Client: How does a binder grip a helical surface where lysines and arginines sit among tyrosines, so that charges, hydroxyls and aromatic rings all need suitable neighbours? That is the problem on this YbgA family protein from Kurthia.

The target sequence: MKQQEQLWATKKYHVMFYSQKHYEQIRHMMRERCTIEALQQTIDEALRQSPTLGSQINAIQHMWGYFKKMATPDEKATYVTLLEKRDVWQLLDYIRTLADRYNVSYLQKSTILQQRLS

The starting minibinder, 69 residues long: QMTPEERAEDARYERLARRVRRYLRRRGVSESEINQAVRQADENARDWGRNTFPEFLGLAQVHVELLQQ

Structure prediction before any mutation:
């Protein structure tokens, strides 16, 4: 299961961003100790979905959880402002910036934050 | 409000997390890596029904390895 666990660690927020349904499906599959092939196939299906604003914001809020205890008041205010605008691209870029600033390796390795800017 | 069963389960995972943190700390894993690895291991252990020390430790060690790449 080590392969599946590492793959899922890097893809979890990416899948959540695109499809909560597939995110929940993969949680079940991992509980049942799925094959690496089945996991990869389901991830690929998830990433072919059309994300909703709701799924995008949900994933962003989960990633923001890493910064709740360490973010400054100014950083929290910036996050809240971007969240109110629902500007998904700016939110992802800001979370990437904070992950680099605070050296949060788990988020730095999350593929949703490795997308090109612009 | 949590039920008695939910409180007992939560306490079990809290004890597992404390044991795993001590184990990793004794092996020289940084506090930052421990915090990230145990956070993910706790979530996965609960989600996947893994409730023994070897299982929780194994989950955390996978994340430590990932973080150290």
């Amino acid at each position: 299961m080590k392969q599946q666990e590492q793959l899922w660690a890097t893809k979890k927020y990416h899948v959540m961003f695109y499809s909560q349904k597939h995110y929940e499906q993969i949680r079940h599959m991992m509980r049942e100790r799925c094959t690496i092939e089945a996991l990869q196939q389901t991830i690929d299906e998830a990433l072919r979905q059309s994300p909703t604003l709701g799924s995008q914001i949900n994933a962003i809020q989960h990633m923001w959880g890493y910064f709740k205890k360490m973010a400054t008041p100014d950083e929290k205010a910036t996050y809240v402002t971007l969240l109110e605008k629902r500007d998904v691209w700016q939110l992802l870029d800001y979370i990437r910036t904070l992950a680099d600033r605070y050296n949060v390796s788990y988020l730095q390795k999350s593929t949703i934050l490795q997308q090109r800017l612009s | 409000q949590m039920t008695p069963e939910e409180r007992a389960e939560d306490a079990r995972y809290e004890r597992l997390a404390r044991r795993v943190r001590r184990y990793l700390r004794r092996r020289g894993v940084s506090e930052s890596e421990i915090n990230q690895a145990v956070r993910q291991a706790d979530e996965n252990a609960r989600d996947w029904g893994r409730n023994t020390f070897p299982e929780f430790l194994g989950l955390a060690q996978v994340h430590v390895e990932l973080l150290q790449q």

Consultant: The binder meets that surface with helices 2 and 3 and the loop between them, mixing salt bridges, hydrogen bonds and nonpolar packing. All the structures and outcomes we discuss are computed, not measured. Each variant is built on the incumbent, the best design so far, and compared with it.

Client: Would changing the binder's Asp47 to Glu and Leu67 to His mature its affinity?

Consultant: No, predicted affinity erodes sharply. On helix 2, Asp47 forms a salt bridge with target Arg27; the longer Glu only rests against it, while making a backbone hydrogen bond to target Arg31. On helix 3, Leu67 lies against target Ser105 and Tyr106; His adds a hydrogen bond to the serine but leaves the tyrosine. Binder Trp48 and Val62 lose contacts too. Either substitution could be responsible, and neither is kept.

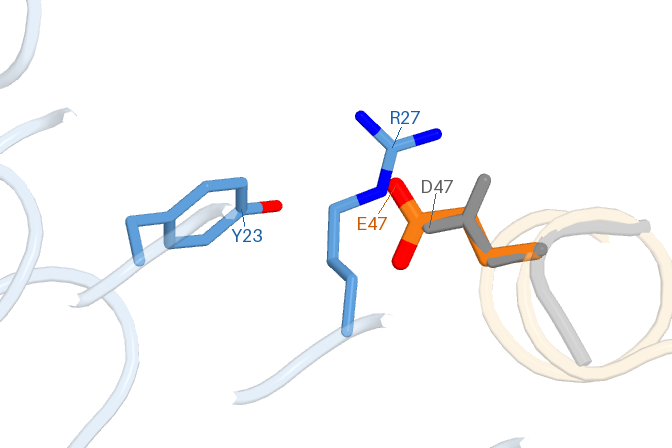
Binder Asp47 to Glu near target Tyr23 and Arg27, with the old side chain gray, the new one orange and target residues blue. Each close-up shows one of several predicted models, with close polar atoms joined by dashes; the text counts only contacts that most of the models share.

Client: Were the binder to carry Trp48 to Ile, how would it fare against the incumbent?

Consultant: Likely far worse. Trp48, on helix 2, nestles among target Glu5, Trp8, Met30 and Arg31, whereas the Ile variant has no reliable predicted placement. Presumably a small branched side chain cannot span the surface that the broad indole covers.

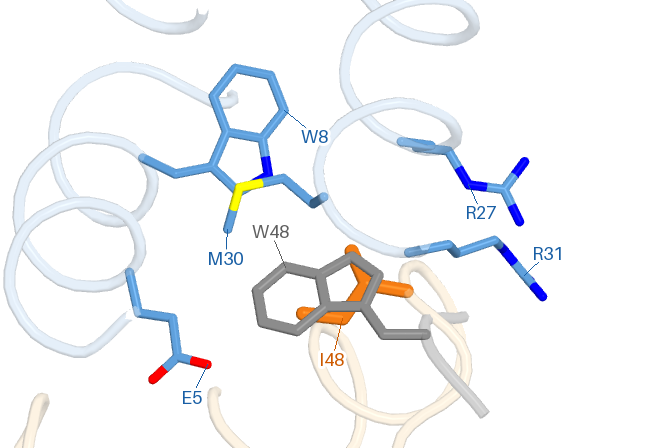
Binder Trp48 to Ile among target Glu5, Trp8, Met30 and Arg31.

Client: If we swap in His63 to Asp, does the binder hold on any differently?

Consultant: Yes, it is predicted to lose much of its hold. His63, on helix 3, leans against target Tyr106, and with Asp no convincing bound arrangement emerges. A short carboxylate, costly to strip of water, may be a poor replacement for a ring beside that tyrosine.

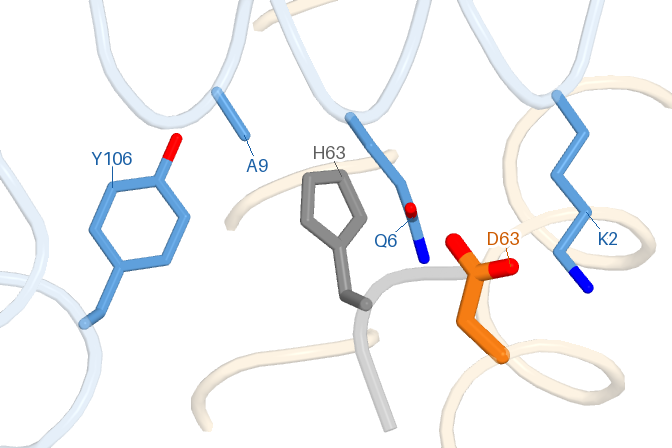
Binder His63 to Asp, overlaid on the earlier design's pose, near target Gln6, Ala9 and Tyr106.

Client: What is the binding consequence of binder Arg50 to Phe?

Consultant: Decline, predicted to be steep. From the loop, Arg50 hydrogen-bonds to the backbone of target Met30 and Arg31 and lies against target Arg33 despite their shared charge. Phe would remove that repulsion, yet the variant cannot be placed with confidence. Its ring donates no such hydrogen bonds, which may be the greater cost.

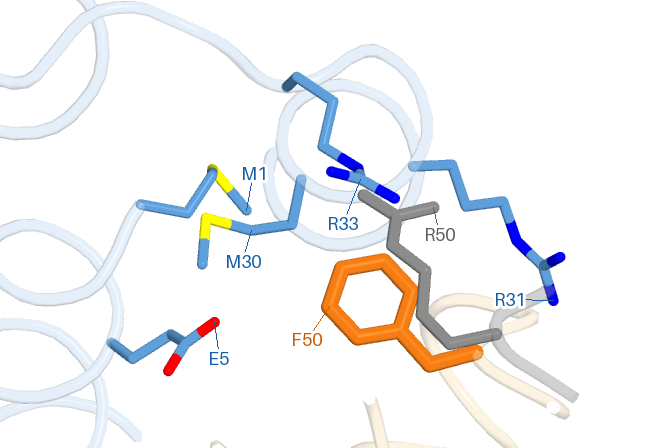
Binder Arg50 to Phe beside target Met30, Arg31 and Arg33.

Client: Would the binder bind better or worse after Glu43 to Leu and Val62 to Ile?

Consultant: Much worse, according to the prediction, with no dependable docking. Glu43 on helix 2 pairs with target Lys12, and Val62 on helix 3 fits against target Lys2, Glu5 and Gln6. Leu cannot form the salt bridge, and Ile may crowd its neighbours, but their effects cannot be separated.

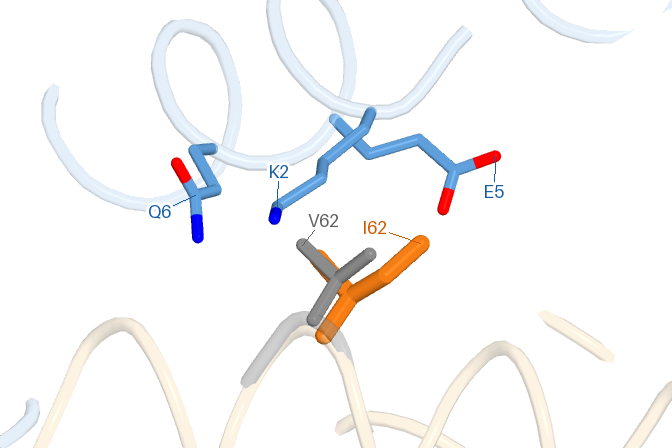
Binder Val62 to Ile against target Lys2, Glu5 and Gln6.

Client: Would binder Gln36 to Met count as affinity-maturing?

Consultant: No, computed affinity falls a long way. Gln36, on helix 2, touches target Val104 and hydrogen-bonds to the backbone of target Ser105 and Tyr106. Met keeps the valine contact and reaches target Tyr66, but those bonds disappear, as does one from binder Val62 to target Gln6. Extra packing apparently cannot replace an amide that satisfies the target's backbone.

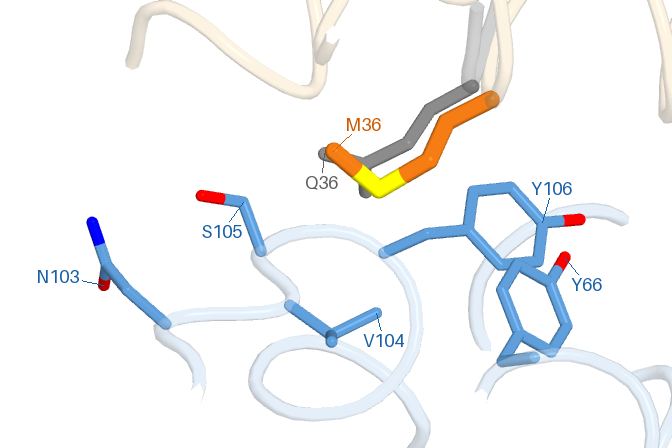
Binder Gln36 to Met near target Tyr66, Val104, Ser105 and Tyr106.

Client: How would a binder carrying Glu65 to Tyr and Gln69 to Asp compare with the incumbent?

Consultant: It is expected to fare far worse. Glu65 on helix 3 pairs with target Lys2, while Tyr merely grazes target Gln6. The binder's terminal Gln69 brushes target Gln6 and Lys109, and Asp brushes only the lysine. Binder Arg50 and Val62 also lose hydrogen bonding. These contacts don't reveal which substitution causes so large a drop.

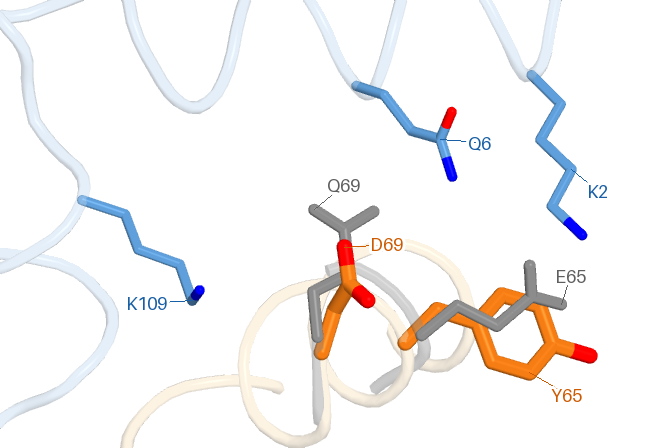
Binder Glu65 to Tyr and Gln69 to Asp near target Lys2, Gln6 and Lys109.

Client: With Ser32 to Asn and Gln40 to Glu swapped in, does the binder's hold change?

Consultant: Yes, it is predicted to hold on better, and this becomes the incumbent. Both positions are on helix 2. Ser32 has no steady partner, whereas Asn hydrogen-bonds to the backbone of target Asn103. Gln40 already hydrogen-bonds to target Lys12, Tyr66 and Tyr106; Glu makes the lysine contact a salt bridge, keeps the tyrosine bonds and adds target Tyr13. A carboxylate plausibly suits this cluster of donors, though the credit cannot be divided. Elsewhere, binder Gln36, Arg39 and Trp48 gain contacts, while Val62 loses its backbone bond to target Gln6, suggesting that bond is dispensable.

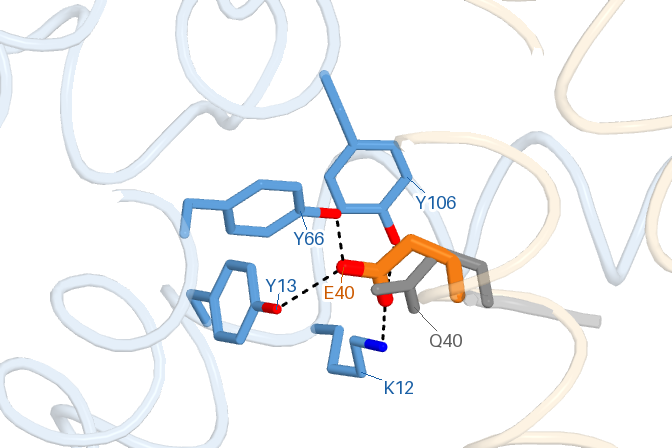
Binder Gln40 to Glu among target Lys12, Tyr13, Tyr66 and Tyr106.

Client: Give me a verdict on the effect of binder Arg50 to Trp.

Consultant: Decline, and a large one in the prediction. Trp settles against target Met1 and Arg33 but gives up the arginine's hydrogen bonds to the backbone of target Met30 and Arg31. As with Phe, aromatic bulk seems a poor trade for a flexible donor that reaches those carbonyls.

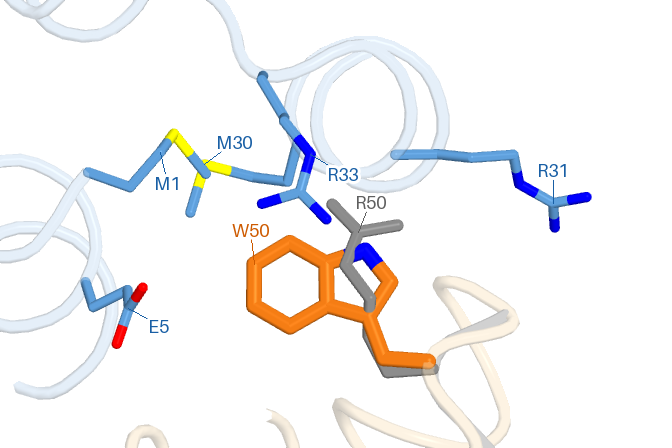
Binder Arg50 to Trp near target Met1, Met30, Arg31 and Arg33.

Client: Is binding better or worse after binder Leu66 to Phe?

Consultant: Better, as modelled, so Phe66 joins Asn32 and Glu40 in the incumbent. Leu66, on helix 3, sits against target Thr10 and Lys109. Phe retains both and extends to target Ala9 and Tyr106, although binder Trp48 loses touch with target Arg27. The larger, flat side chain probably fills space that leucine leaves open.

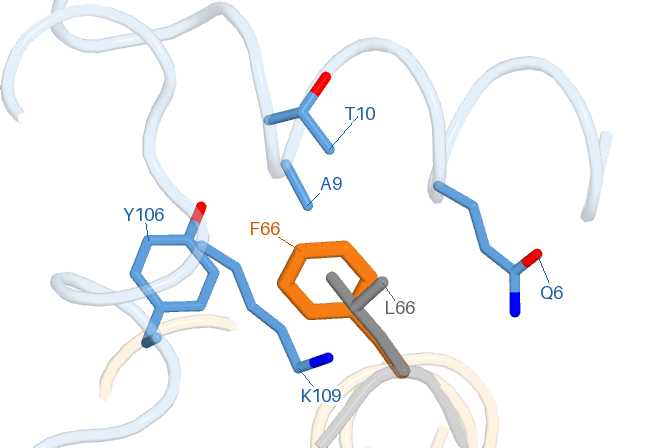
Binder Leu66 to Phe among target Ala9, Thr10, Tyr106 and Lys109.

Client: Is binder Glu65 to Arg an affinity-maturing substitution?

Consultant: No, predicted affinity stays about flat, and the incumbent stands. The salt bridge to target Lys2 gives way to neighbouring positive charges. That sounds costly, but flexible ion pairs can be well screened by water, and this one seems to contribute little.

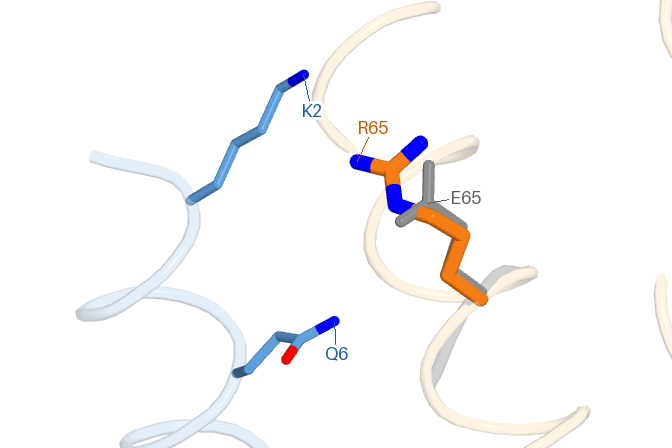
Binder Glu65 to Arg beside target Lys2 and Gln6.

Client: Were the binder to carry Glu40 to Asp, how would it do?

Consultant: Likely far worse than the incumbent. Asp keeps the modelled salt bridge to target Lys12 and the contacts with Tyr106, but loses target Tyr13 and Tyr66. Nearby bonds rearrange, with binder Asn44 reaching target Lys12 and binder Asp47 replacing Glu43 at target Tyr23. Since the charge is unchanged, the missing methylene's reach appears to be what matters.

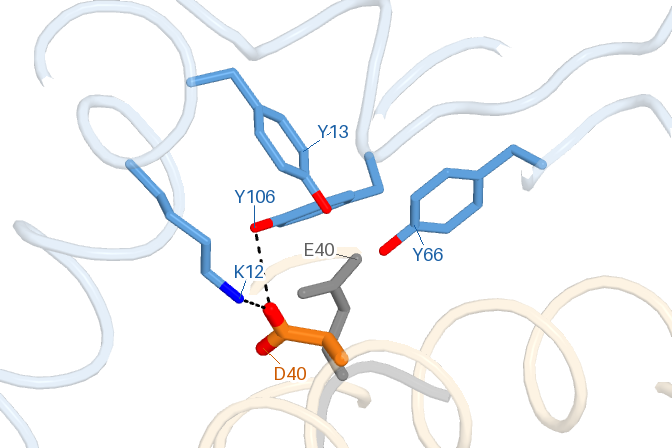
Binder Glu40 to Asp among target Lys12, Tyr13, Tyr66 and Tyr106.

Client: If we swap in Arg39 to Ala and Arg46 to Tyr, does the binder grip differently?

Consultant: Yes, its computed grip weakens greatly. On helix 2, Arg39 lies along target Gly65 and Tyr66, while Ala makes no lasting contact. Position 46 only skims target Arg31 with either side chain, and binder Arg50 stops packing against that residue. Losing the long Arg39 side chain is a plausible cause, but no variant isolates it.

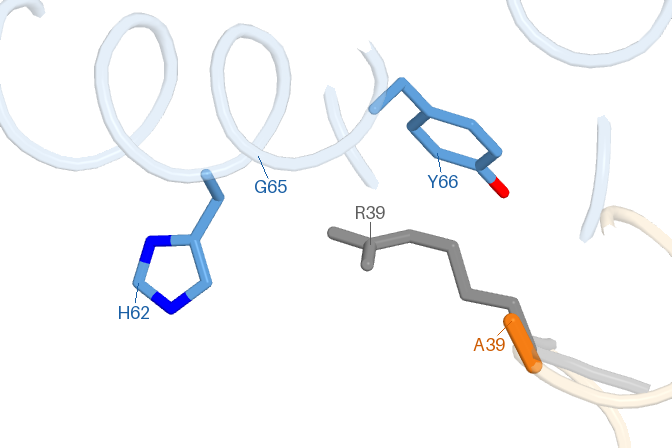
Binder Arg39 to Ala near target His62, Gly65 and Tyr66.

Client: What consequence does binder Glu65 to Lys have?

Consultant: None to speak of is predicted, so Glu stays. Lys gives up the pairing with target Lys2 and hardly reaches target Gln6, from which binder Val62 also slips away. As with Arg, the salt bridge looks expendable, so its loss alone is unlikely to explain the earlier result with Tyr65 and Asp69.

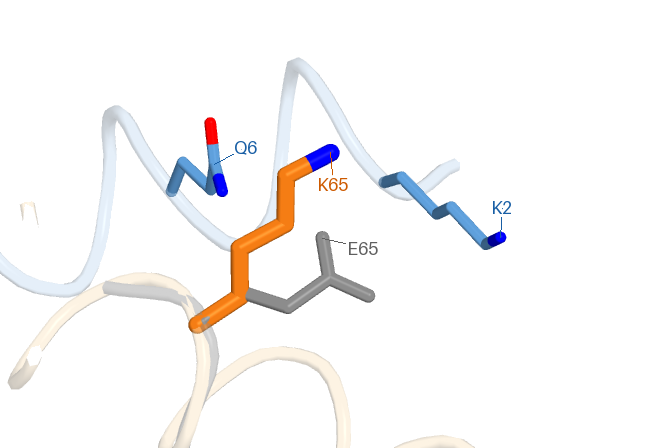
Binder Glu65 to Lys beside target Lys2 and Gln6.

Client: Would the binder do better or worse with Glu40 to Lys and Asp47 to Ile?

Consultant: Far worse, apparently, and no trustworthy complex is predicted. Lys would put a positive charge where Glu40 engages target Lys12 and the tyrosines, while Ile cannot keep Asp47's salt bridge to target Arg27. Either could undermine helix 2's fit.

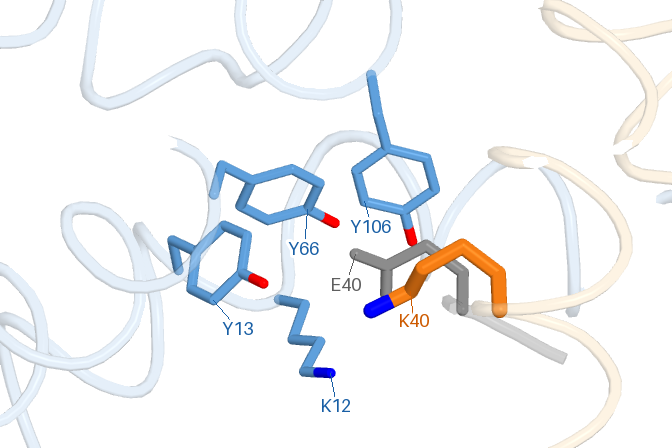
Binder Glu40 to Lys among target Lys12, Tyr13, Tyr66 and Tyr106.

Client: Would Leu59 to Ala with Val62 to Arg mature the binder's affinity?

Consultant: No, expected affinity erodes badly. On helix 3, Leu59 rests on target Glu5, which Ala no longer reaches. Arg62 keeps valine's packing with target Lys2 and Glu5 and gains a salt bridge to the latter, but leaves target Gln6, which binder Phe66 picks up. Meanwhile binder Trp48 loses target Glu5 and Trp8, and binder Arg50 loses its bond to target Met30. Together the substitutions may unsettle more than the new bridge repays.

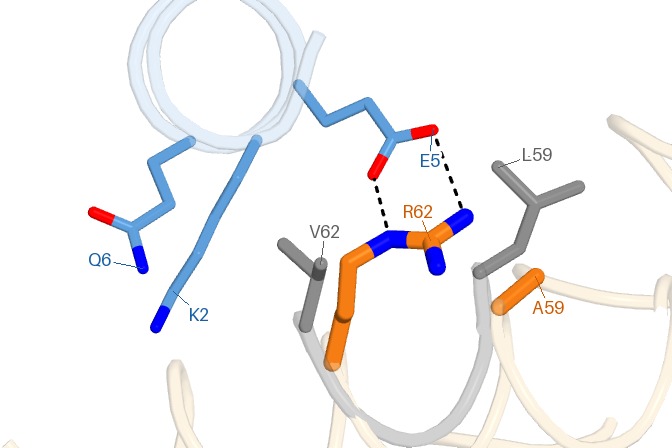
Binder Val62 to Arg and Leu59 to Ala near target Lys2, Glu5 and Gln6.

Client: Which design comes out best overall?

Consultant: The one carrying Ser32 to Asn, Gln40 to Glu and Leu66 to Phe. It is predicted to bind better than the start, with a confidently modelled interface.

Its sequence: QMTPEERAEDARYERLARRVRRYLRRRGVSENEINQAVREADENARDWGRNTFPEFLGLAQVHVEFLQQ

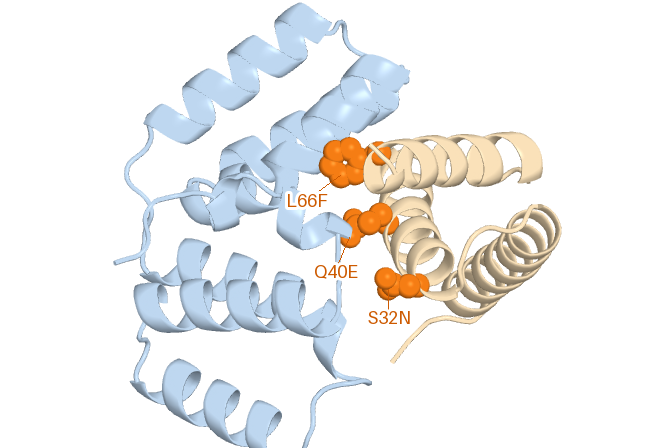
The whole final complex, with the target pale blue, the binder pale orange and the substituted Asn32, Glu40 and Phe66 side chains as orange spheres.

Client: So what does this target want from a binder?

Consultant: The predictions favor precisely placed polar groups on helix 2. Binder position 40 wants glutamate's charge and length to reach target Lys12 and the surrounding tyrosines. Binder Gln36 and the loop's Arg50 supply hydrogen bonds to the target's backbone, as does Asn32, though its own contribution is unresolved. Rings are favored for packing at binder Trp48 and Phe66, and His is preferred to Asp at 63.

It also seems prudent to keep the binder's acids at 43 and 47, its long Arg39, and its nonpolar Leu59, Val62 and Leu67, although that evidence comes only from paired substitutions. Position 65 tolerates either charge. The predictions argue against shortening Glu40, shrinking Trp48, or trading the backbone-binding side chains at 36 and 50 for hydrophobic ones.